# Tuning a minibinder against an MftR domain protein

The target is an MftR C-terminal domain-containing protein from Streptomycetaceae, and the sequence used here may be just one domain of it.

Target sequence: MTRTSSRAWAARNPSAKLASRPAGEPPSTALLRTVLVPLTTCGAHSEKALPLVRLILRTPALHARFLERQAQWREGLSTELARRLGLDPAADLYPHLAAGMALTAFDTVLWRWSESEAGDDPTELAEQAFAVIGTSLDTVG

The binder is a 73-residue minibinder with two helices joined by a loop.

Starting design: EEKLEERLRKMKKLIKSFRELMKELREEIKKNPDDGDDGEFLFFVYDQFKDLKKELKKQYKKLKKKKKKLKKQ

Co-folded model of the target and the binder:
């Protein structure tokens, strides 16, 4: 894999972070760590990122484009979850369902962070969201 | 009108902020030879902002056209 291929691969396969997680890690933990990367990146650059995220979430055309990108992310996460758990994405509902749940939590955290004033670190919010869905995410082996 | 002018000023500032954030992310990627998982995900974030900036510029142009029409009425 060349550096150019690595860059193109990452832009098209957002599941690389999930793939790097320890094999025995519960899905809830692995997915939390995965969605934390874009969230903490926004937090680290909050002065510039916060007004942009607010605009994206509140402008229908921008929000629609954002959701299109999330569909690609969901597919990558679903494929990787299936590989990690030995599941068949064509036969098992879990991979796509779990990926969707994780992205719903991501959206919830992003929206709540966008309402914060001081550019708060979204880590605690993400942990809270995943605590809500964690049991469901971990009901599959 | 004045609300339209304010929206245009805010959008122009945000397009500049997109540009600046994207420059910071790209420079961090170039300076850091570590191509690990975080470096690859920074490219994903960069690409996301690139698509959204393009859409915002389209919306800015539409609004600027609308302002010019109102000004001539």
């Amino acid at each position: 894999m060349t550096r150019t291929s690595s860059r193109a691969w990452a832009a098209r396969n957002p599941s690389a972070k999930l793939a790097s997680r320890p094999a025995g890690e519960p899905p809830s933990t692995a997915l939390l760590r995965t969605v934390l990367v874009p969230l903490t990146t926004c937090g680290a650059h909050s002065e510039k990122a916060l007004p942009l995220v607010r605009l994206i979430l509140r402008t229908p055309a921008l929000h629609a484009r954002f959701l299109e990108r999330q569909a690609q992310w969901r597919e990558g996460l679903s494929t990787e979850l299936a590989r990690r758990l030995g599941l068949d994405p064509a036969a098992d509902l879990y991979p796509h369902l779990a990926a969707g749940m994780a992205l719903t939590a991501f959206d919830t955290v992003l929206w709540r962070w966008s309402e914060s004033e001081a550019g708060d670190d979204p880590t605690e919010l993400a942990e809270q969201a995943f605590a809500v869905i964690g049991t469901s995410l971990d009901t599959v082996g | 009108e004045e609300k339209l002018e304010e929206r245009l000023r805010k959008m122009k500032k945000l397009i500049k902020s997109f540009r600046e954030l994207m420059k910071e992310l790209r420079e961090e990627i170039k300076k850091n030879p570590d191509d690990g998982d975080d470096g690859e995900f920074l490219f994903f974030v960069y690409d996301q902002f690139k698509d959204l900036k393009k859409e915002l510029k389209k919306q800015y142009k539409k609004l600027k056209k609308k302002k010019k029409k109102l000004k001539k009425q």

The site is almost entirely helical and draws on the target's R3 to K17 and V37 to W73 stretches, mixing basic and nonpolar side chains. Every structure and binding effect here is computed, not measured. Substitutions are always in the binder, and each design is compared with the incumbent, the best so far.

## 1. What do E28->Y and E40->I do together?

E28 is in the binder's first helix and E40 in its second. The starting design cannot be placed reliably on the target, so their contacts are unknown. Predicted affinity is lower. The variant's placement is just as uncertain, leaving no structural explanation.

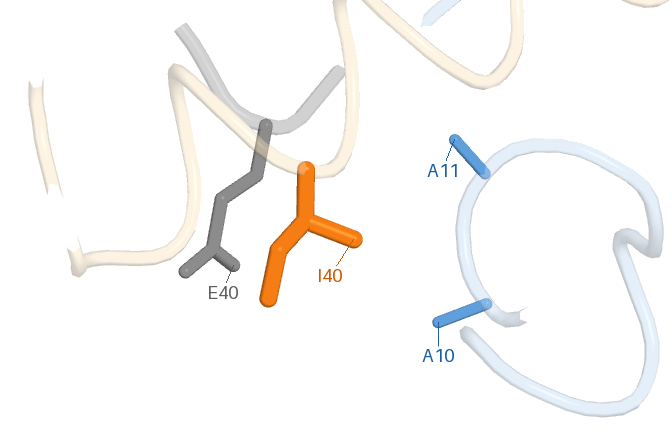
E40->I near target A10 and A11, with the old binder overlaid on the new pose, the old side chain gray, the new one orange and target residues blue. Throughout, dashed lines are the polar contacts of just the one model drawn; a bond that most other predictions lack is treated as absent in the text.

## 2. What happens with D51->R?

This reverses a charge in the second helix, where D51 has no established partner yet. The predicted effect is negative. The pose stays unresolved, though an arginine may be unwelcome at a site with so many of its own.

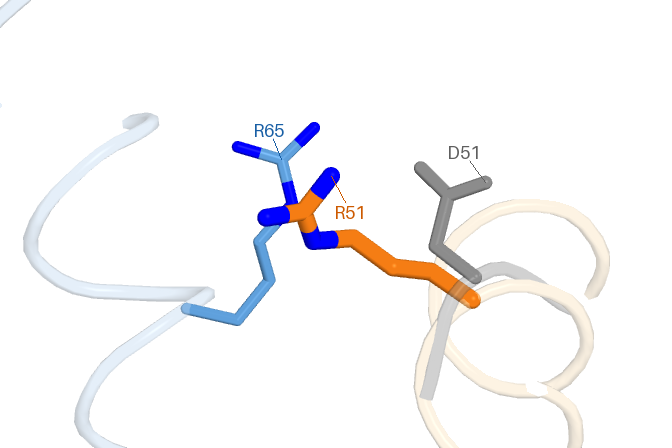
D51->R near target R65, with the old binder overlaid on the new pose.

## 3. How does E28->Q fare alone?

Glutamine keeps the shape of E28, whose partners remain unknown, but drops its charge. The design underperforms in silico. No dependable pose emerges to show why.

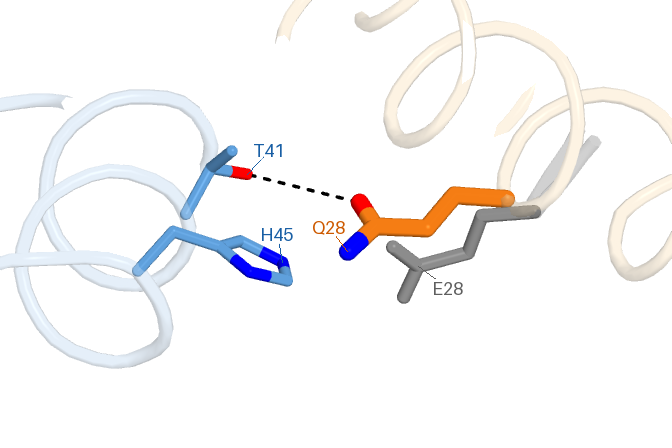
E28->Q near target T41 and H45, with the old binder overlaid on the new pose.

## 4. What about E28->L with L52->I?

One substitution makes position 28 nonpolar, and the other moves a side-chain branch in the second helix. Neither original residue has known contacts. Predicted affinity falls. With docking still uncertain, neither change can be singled out.

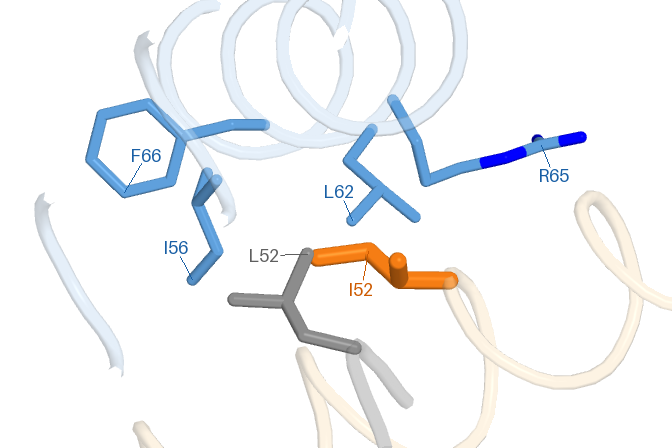
L52->I beside target I56, L62, R65 and F66.

## 5. What does L14->Y do?

An aromatic ring replaces a first-helix leucine whose contacts are also unknown. Predicted affinity is much higher, and the binder now adopts a well-defined pose. Y14 rests against target L55, and its broad ring plausibly helps anchor the helix on this nonpolar patch. This becomes the incumbent, and Y14 carries forward.

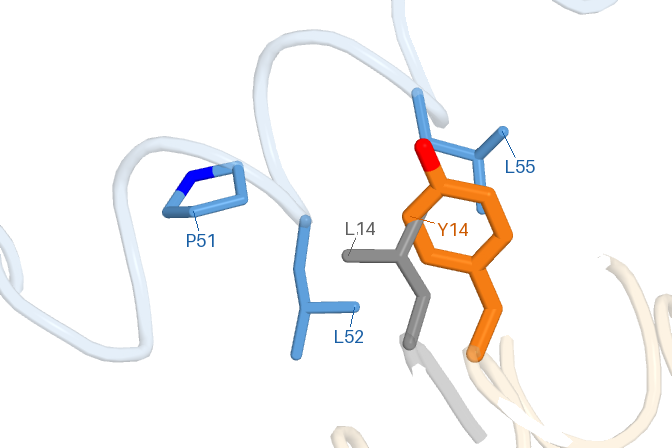
L14->Y beside target P51, L52 and L55.

## 6. How do D34->Y and L42->Q fare?

D34, in the binder's loop, has no consistent partner, while L42 in the second helix touches target T41. Predicted binding is essentially unchanged, so the incumbent stays. Neither new residue engages the target, suggesting that the T41 contact is dispensable.

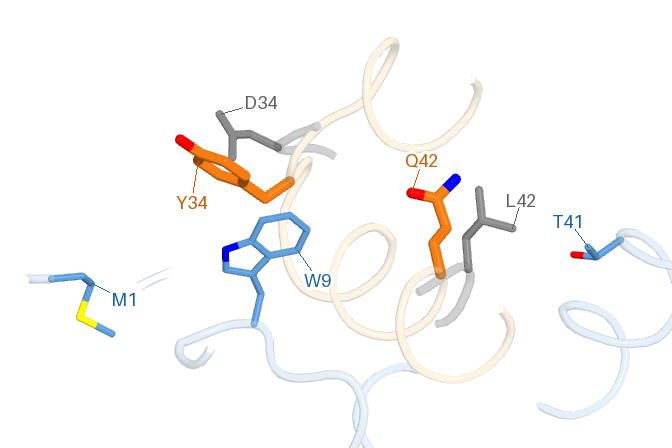
D34->Y and L42->Q with target M1, W9 and T41.

## 7. Does K50->Q make a difference?

K50, in the second helix, makes no lasting contact with the target. Predicted affinity holds about level. Q50 makes none either, so the charge here seems to matter little.

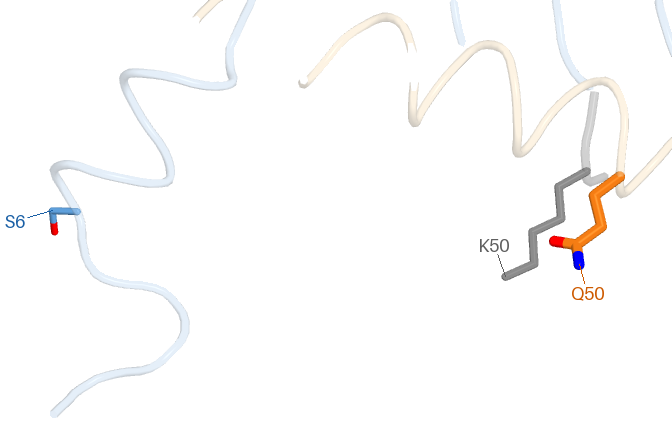
K50->Q with target S6.

## 8. What follows from E20->Q and F44->Y?

E20 in the first helix lies against target K48, and F44 in the second against target P14 and W73. The predicted effect is neutral. Q20 keeps its contact, Y44 trades W73 for target R69, and binder Q48 loses its hydrogen bond to R69. Gains and losses may cancel.

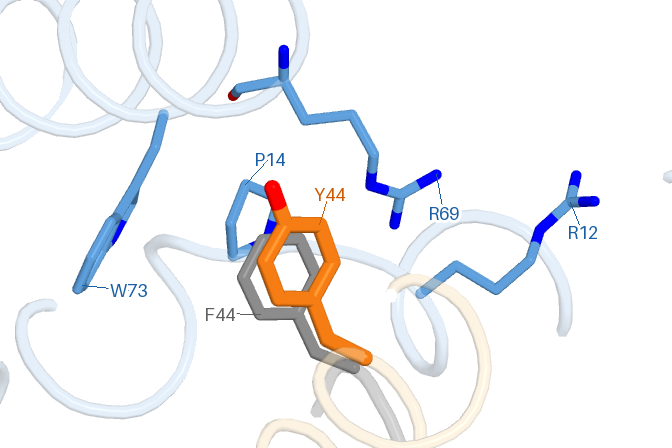
F44->Y among target R12, P14, R69 and W73.

## 9. What do R26->I and E55->D do?

R26 in the first helix leans on target W9, and E55 in the second on target L62. Predicted affinity falls sharply. I26 loses W9, while D55 exchanges L62 for a salt bridge to target R65. Binder D47 also loses its salt bridge to target R69, and D51 its packing against both arginines. The new ion pair apparently cannot offset this, though either substitution could be responsible.

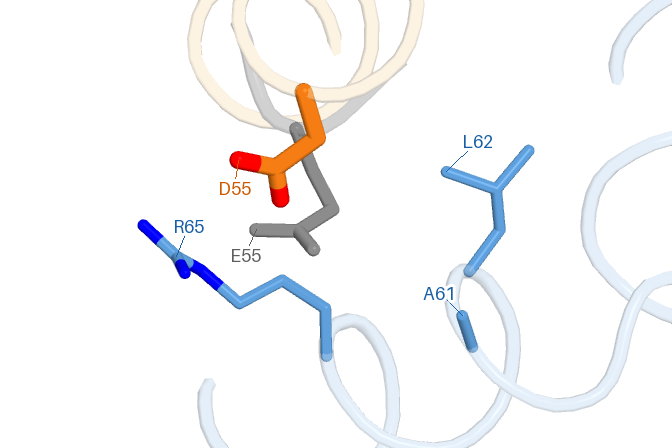
E55->D beside target A61, L62 and R65.

## 10. What about I29->N with D34->E?

I29, late in the first helix, touches target W9, while D34 has no regular partner. Predicted binding is about the same. Neither replacement holds on to the target, but contacts shift elsewhere. Binder F44 and V45 gain target P38 and V37, respectively, which may compensate.

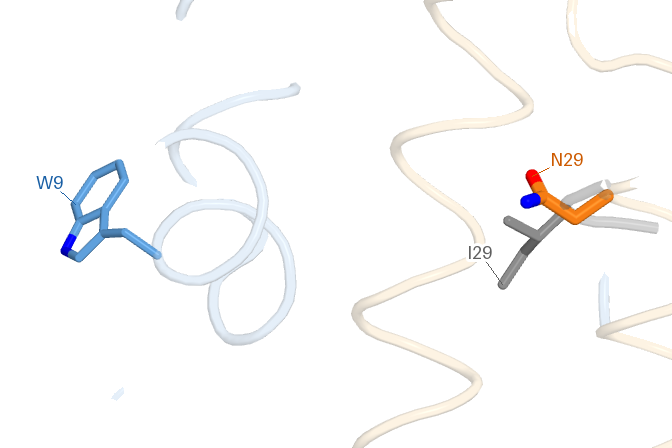
I29->N with target W9.

## 11. How does I29->V compare?

Valine trims one carbon from the isoleucine that touches target W9. Predicted affinity is lower. V29 no longer reaches the tryptophan, but neither did N29 in the previous design, so that loss alone does not explain the result.

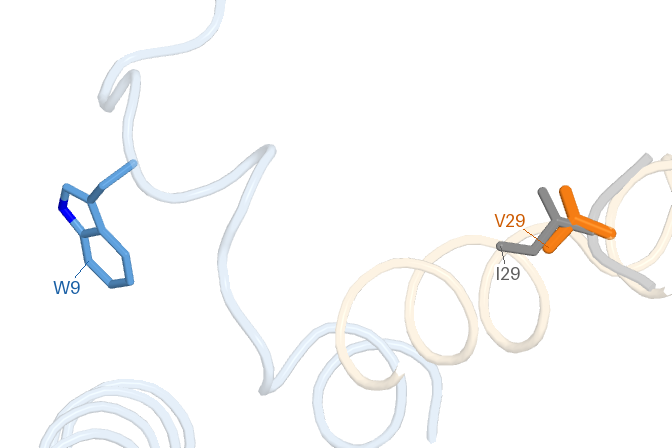
I29->V with target W9.

## 12. What happens with F18->R?

F18, in the first helix, sits against target L52 and I56. Predicted binding is greatly reduced, and the binder can no longer be placed reliably. A charged group is probably a poor substitute for a ring on this greasy surface.

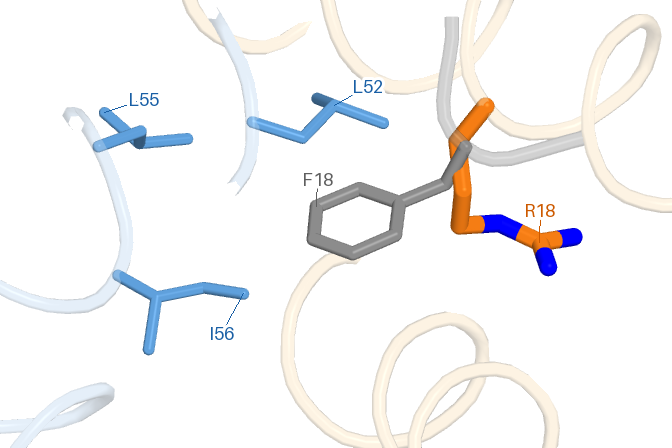
F18->R with target L52, L55 and I56.

## 13. Does D51->E change anything?

In the incumbent, D51 packs against target R65 and R69 and forms salt bridges with both. Predicted affinity barely moves. E51 only grazes R69, while binder E55 gains target A61. Those particular bridges seem expendable, although the earlier arginine result suggests that keeping a negative charge may help.

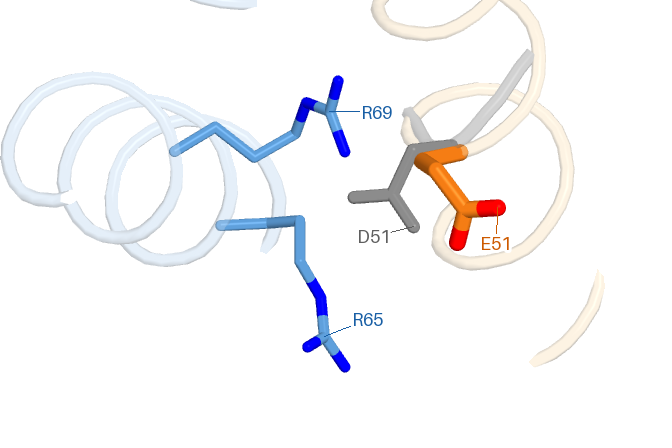
D51->E beside target R65 and R69.

## 14. What does S17->H do?

The small S17 in the first helix touches target L52. This design underperforms the incumbent in silico. H17 keeps that contact, but binder E24 loses its packing on target K48, while E40 and F43 gain target A10 and R7. The bulkier ring may nudge the binder into a less favorable position.

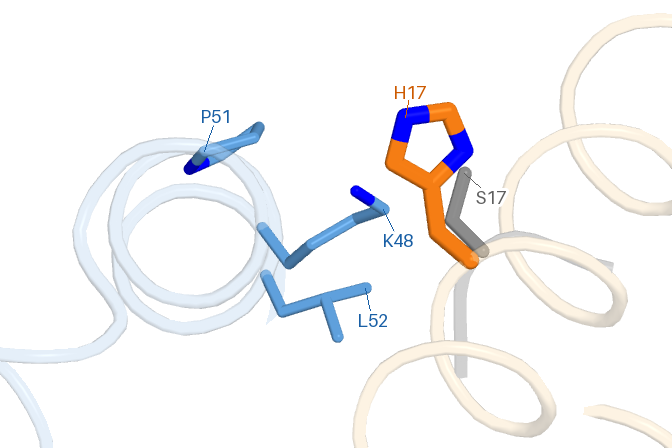
S17->H beside target K48, P51 and L52.

## 15. How do F41->D and D47->A fare?

Both are in the second helix. F41 spreads across target P14, K17, T34, V37, P38 and W73, and D47 forms a salt bridge with target R69. Predicted affinity rises, making this the incumbent, and both substitutions carry forward.

D41 keeps K17 and V37 and forms a salt bridge with the lysine, which binder D38 gives up. A47 fits against target A11, binder F43 gains target R7, and F44 gains target N13 and P38. Smaller side chains may let the helix seat better, but neither substitution can be credited alone.

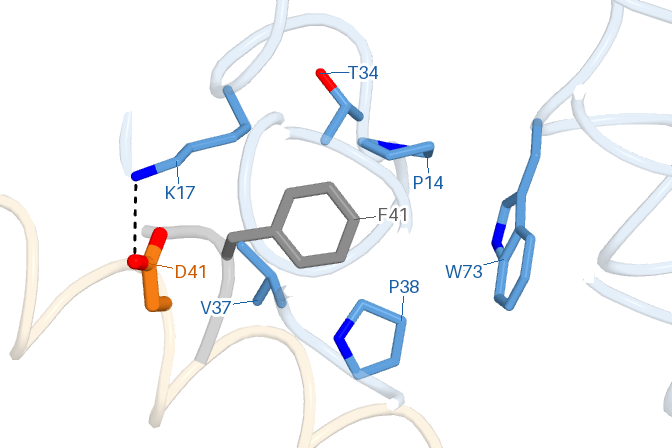
F41->D among target P14, K17, T34, V37, P38 and W73.

## 16. What do K23->A and D34->K do?

K23 in the first helix has no stable partner, but in this incumbent D34 forms a salt bridge with target R7. The predicted effect is roughly neutral. Neither new residue contacts the target, and binder D51 loses its packing on target R69. The loop's salt bridge appears to contribute little.

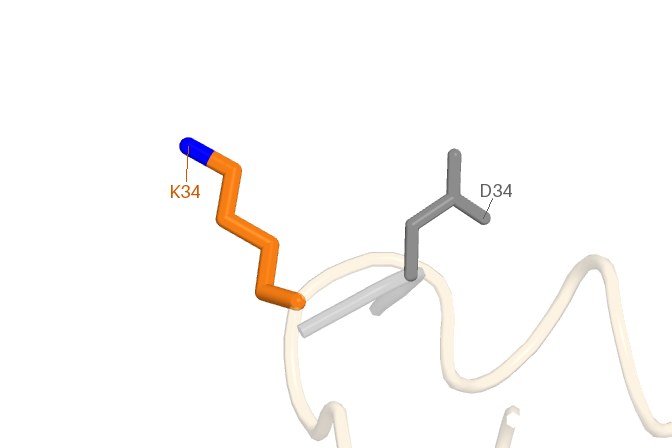
D34->K, with the old binder overlaid on the new pose and no target residue close enough to draw.

## 17. What about E24->D with Q48->N?

Both side chains get shorter. Binder E24 hydrogen-bonds to target H45 and pairs with target K48. Binder Q48 hydrogen-bonds to target R69 and the backbone of A11, and touches W73. Predicted binding is effectively unchanged. The links to H45 and A11 disappear, as does binder E20's contact with K48. The surviving K48 salt bridge and the R69 and W73 contacts may be enough.

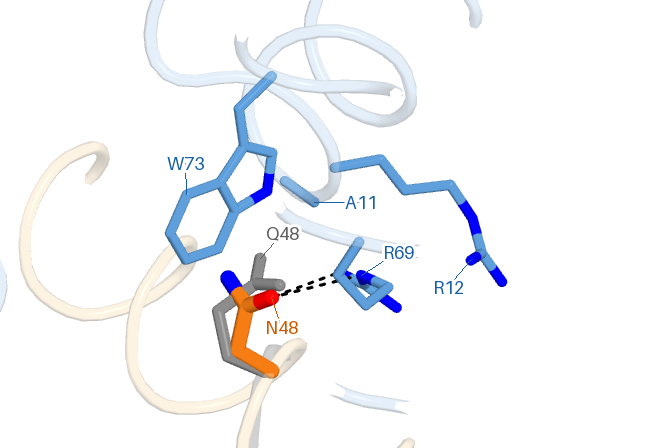
Q48->N among target A11, R12, R69 and W73.

## 18. How does E28->D fare?

E28 only brushes target H45 in the incumbent. Predicted affinity stays about the same. D28 gains a hydrogen bond to H45, which may be worth little if water competes for it. Unlike the earlier replacements here, aspartate keeps the charge, though those were made in a different background.

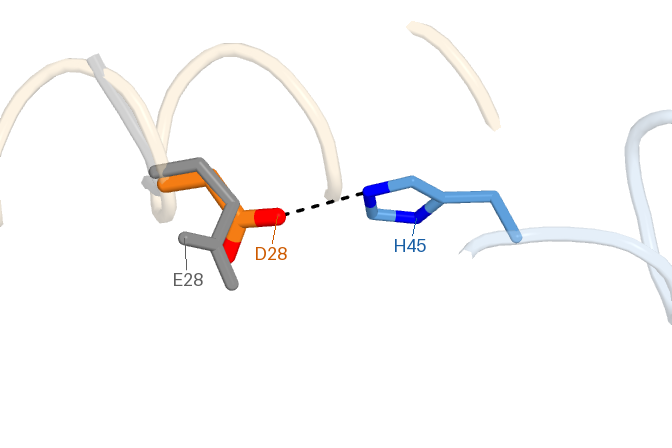
E28->D beside target H45.

## 19. What happens with L56->I?

L56, in the second helix, lies against target L62. Predicted affinity is far lower. I56 keeps L62 and adds target L55, but binder F49 loses target V53, and D41 loses its packing on target K17. Branching next to the backbone may shift the helix, disturbing even distant contacts.

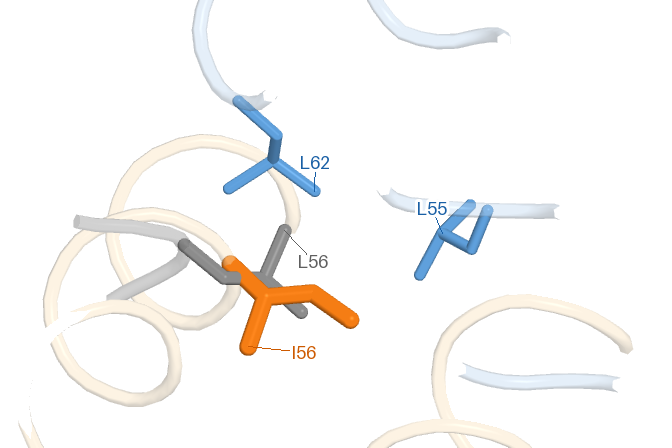
L56->I beside target L55 and L62.

## The best design and what the target wants

Design 15 is the best overall, combining L14->Y, F41->D and D47->A. Its modelled interface is well defined, and its predicted affinity is far above that of the start.

Final sequence: EEKLEERLRKMKKYIKSFRELMKELREEIKKNPDDGDDGEDLFFVYAQFKDLKKELKKQYKKLKKKKKKLKKQ

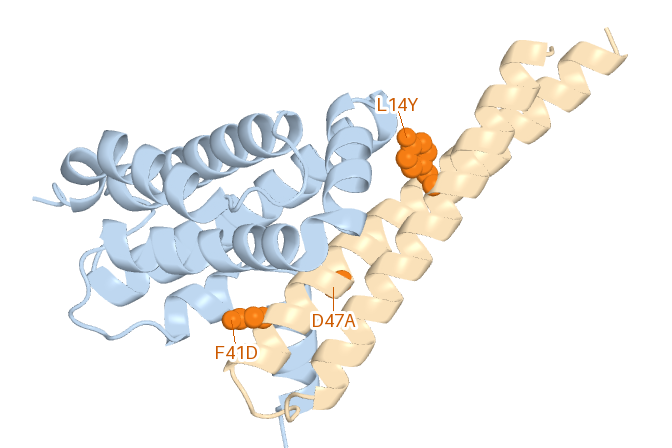
The final complex, with the target pale blue, the binder pale orange and side chains that differ from the start as orange spheres.

The predictions favor nonpolar cover for the target's L52, L55, I56 and L62, supplied by aromatic rings at binder positions 14 and 18 and leucine at 56. Binder L21, F44, V45, F49 and L52 extend the modelled packing, though none was changed alone.

Around this core, the predictions favor a small residue at binder position 17 and the pairing of D41, facing target K17, with A47, facing target A11. Acids at binder positions 24 and 51 complement target K48 and R65, with leeway in length, while positions 23, 34, 42 and 50 tolerate the changes tried.

The predictions argue against arginine at binder position 18 or 51, histidine at 17, valine at 29, isoleucine at 56 and the combination of R26->I with E55->D. They also caution against removing the charge at 28, although that evidence comes only from designs with uncertain poses.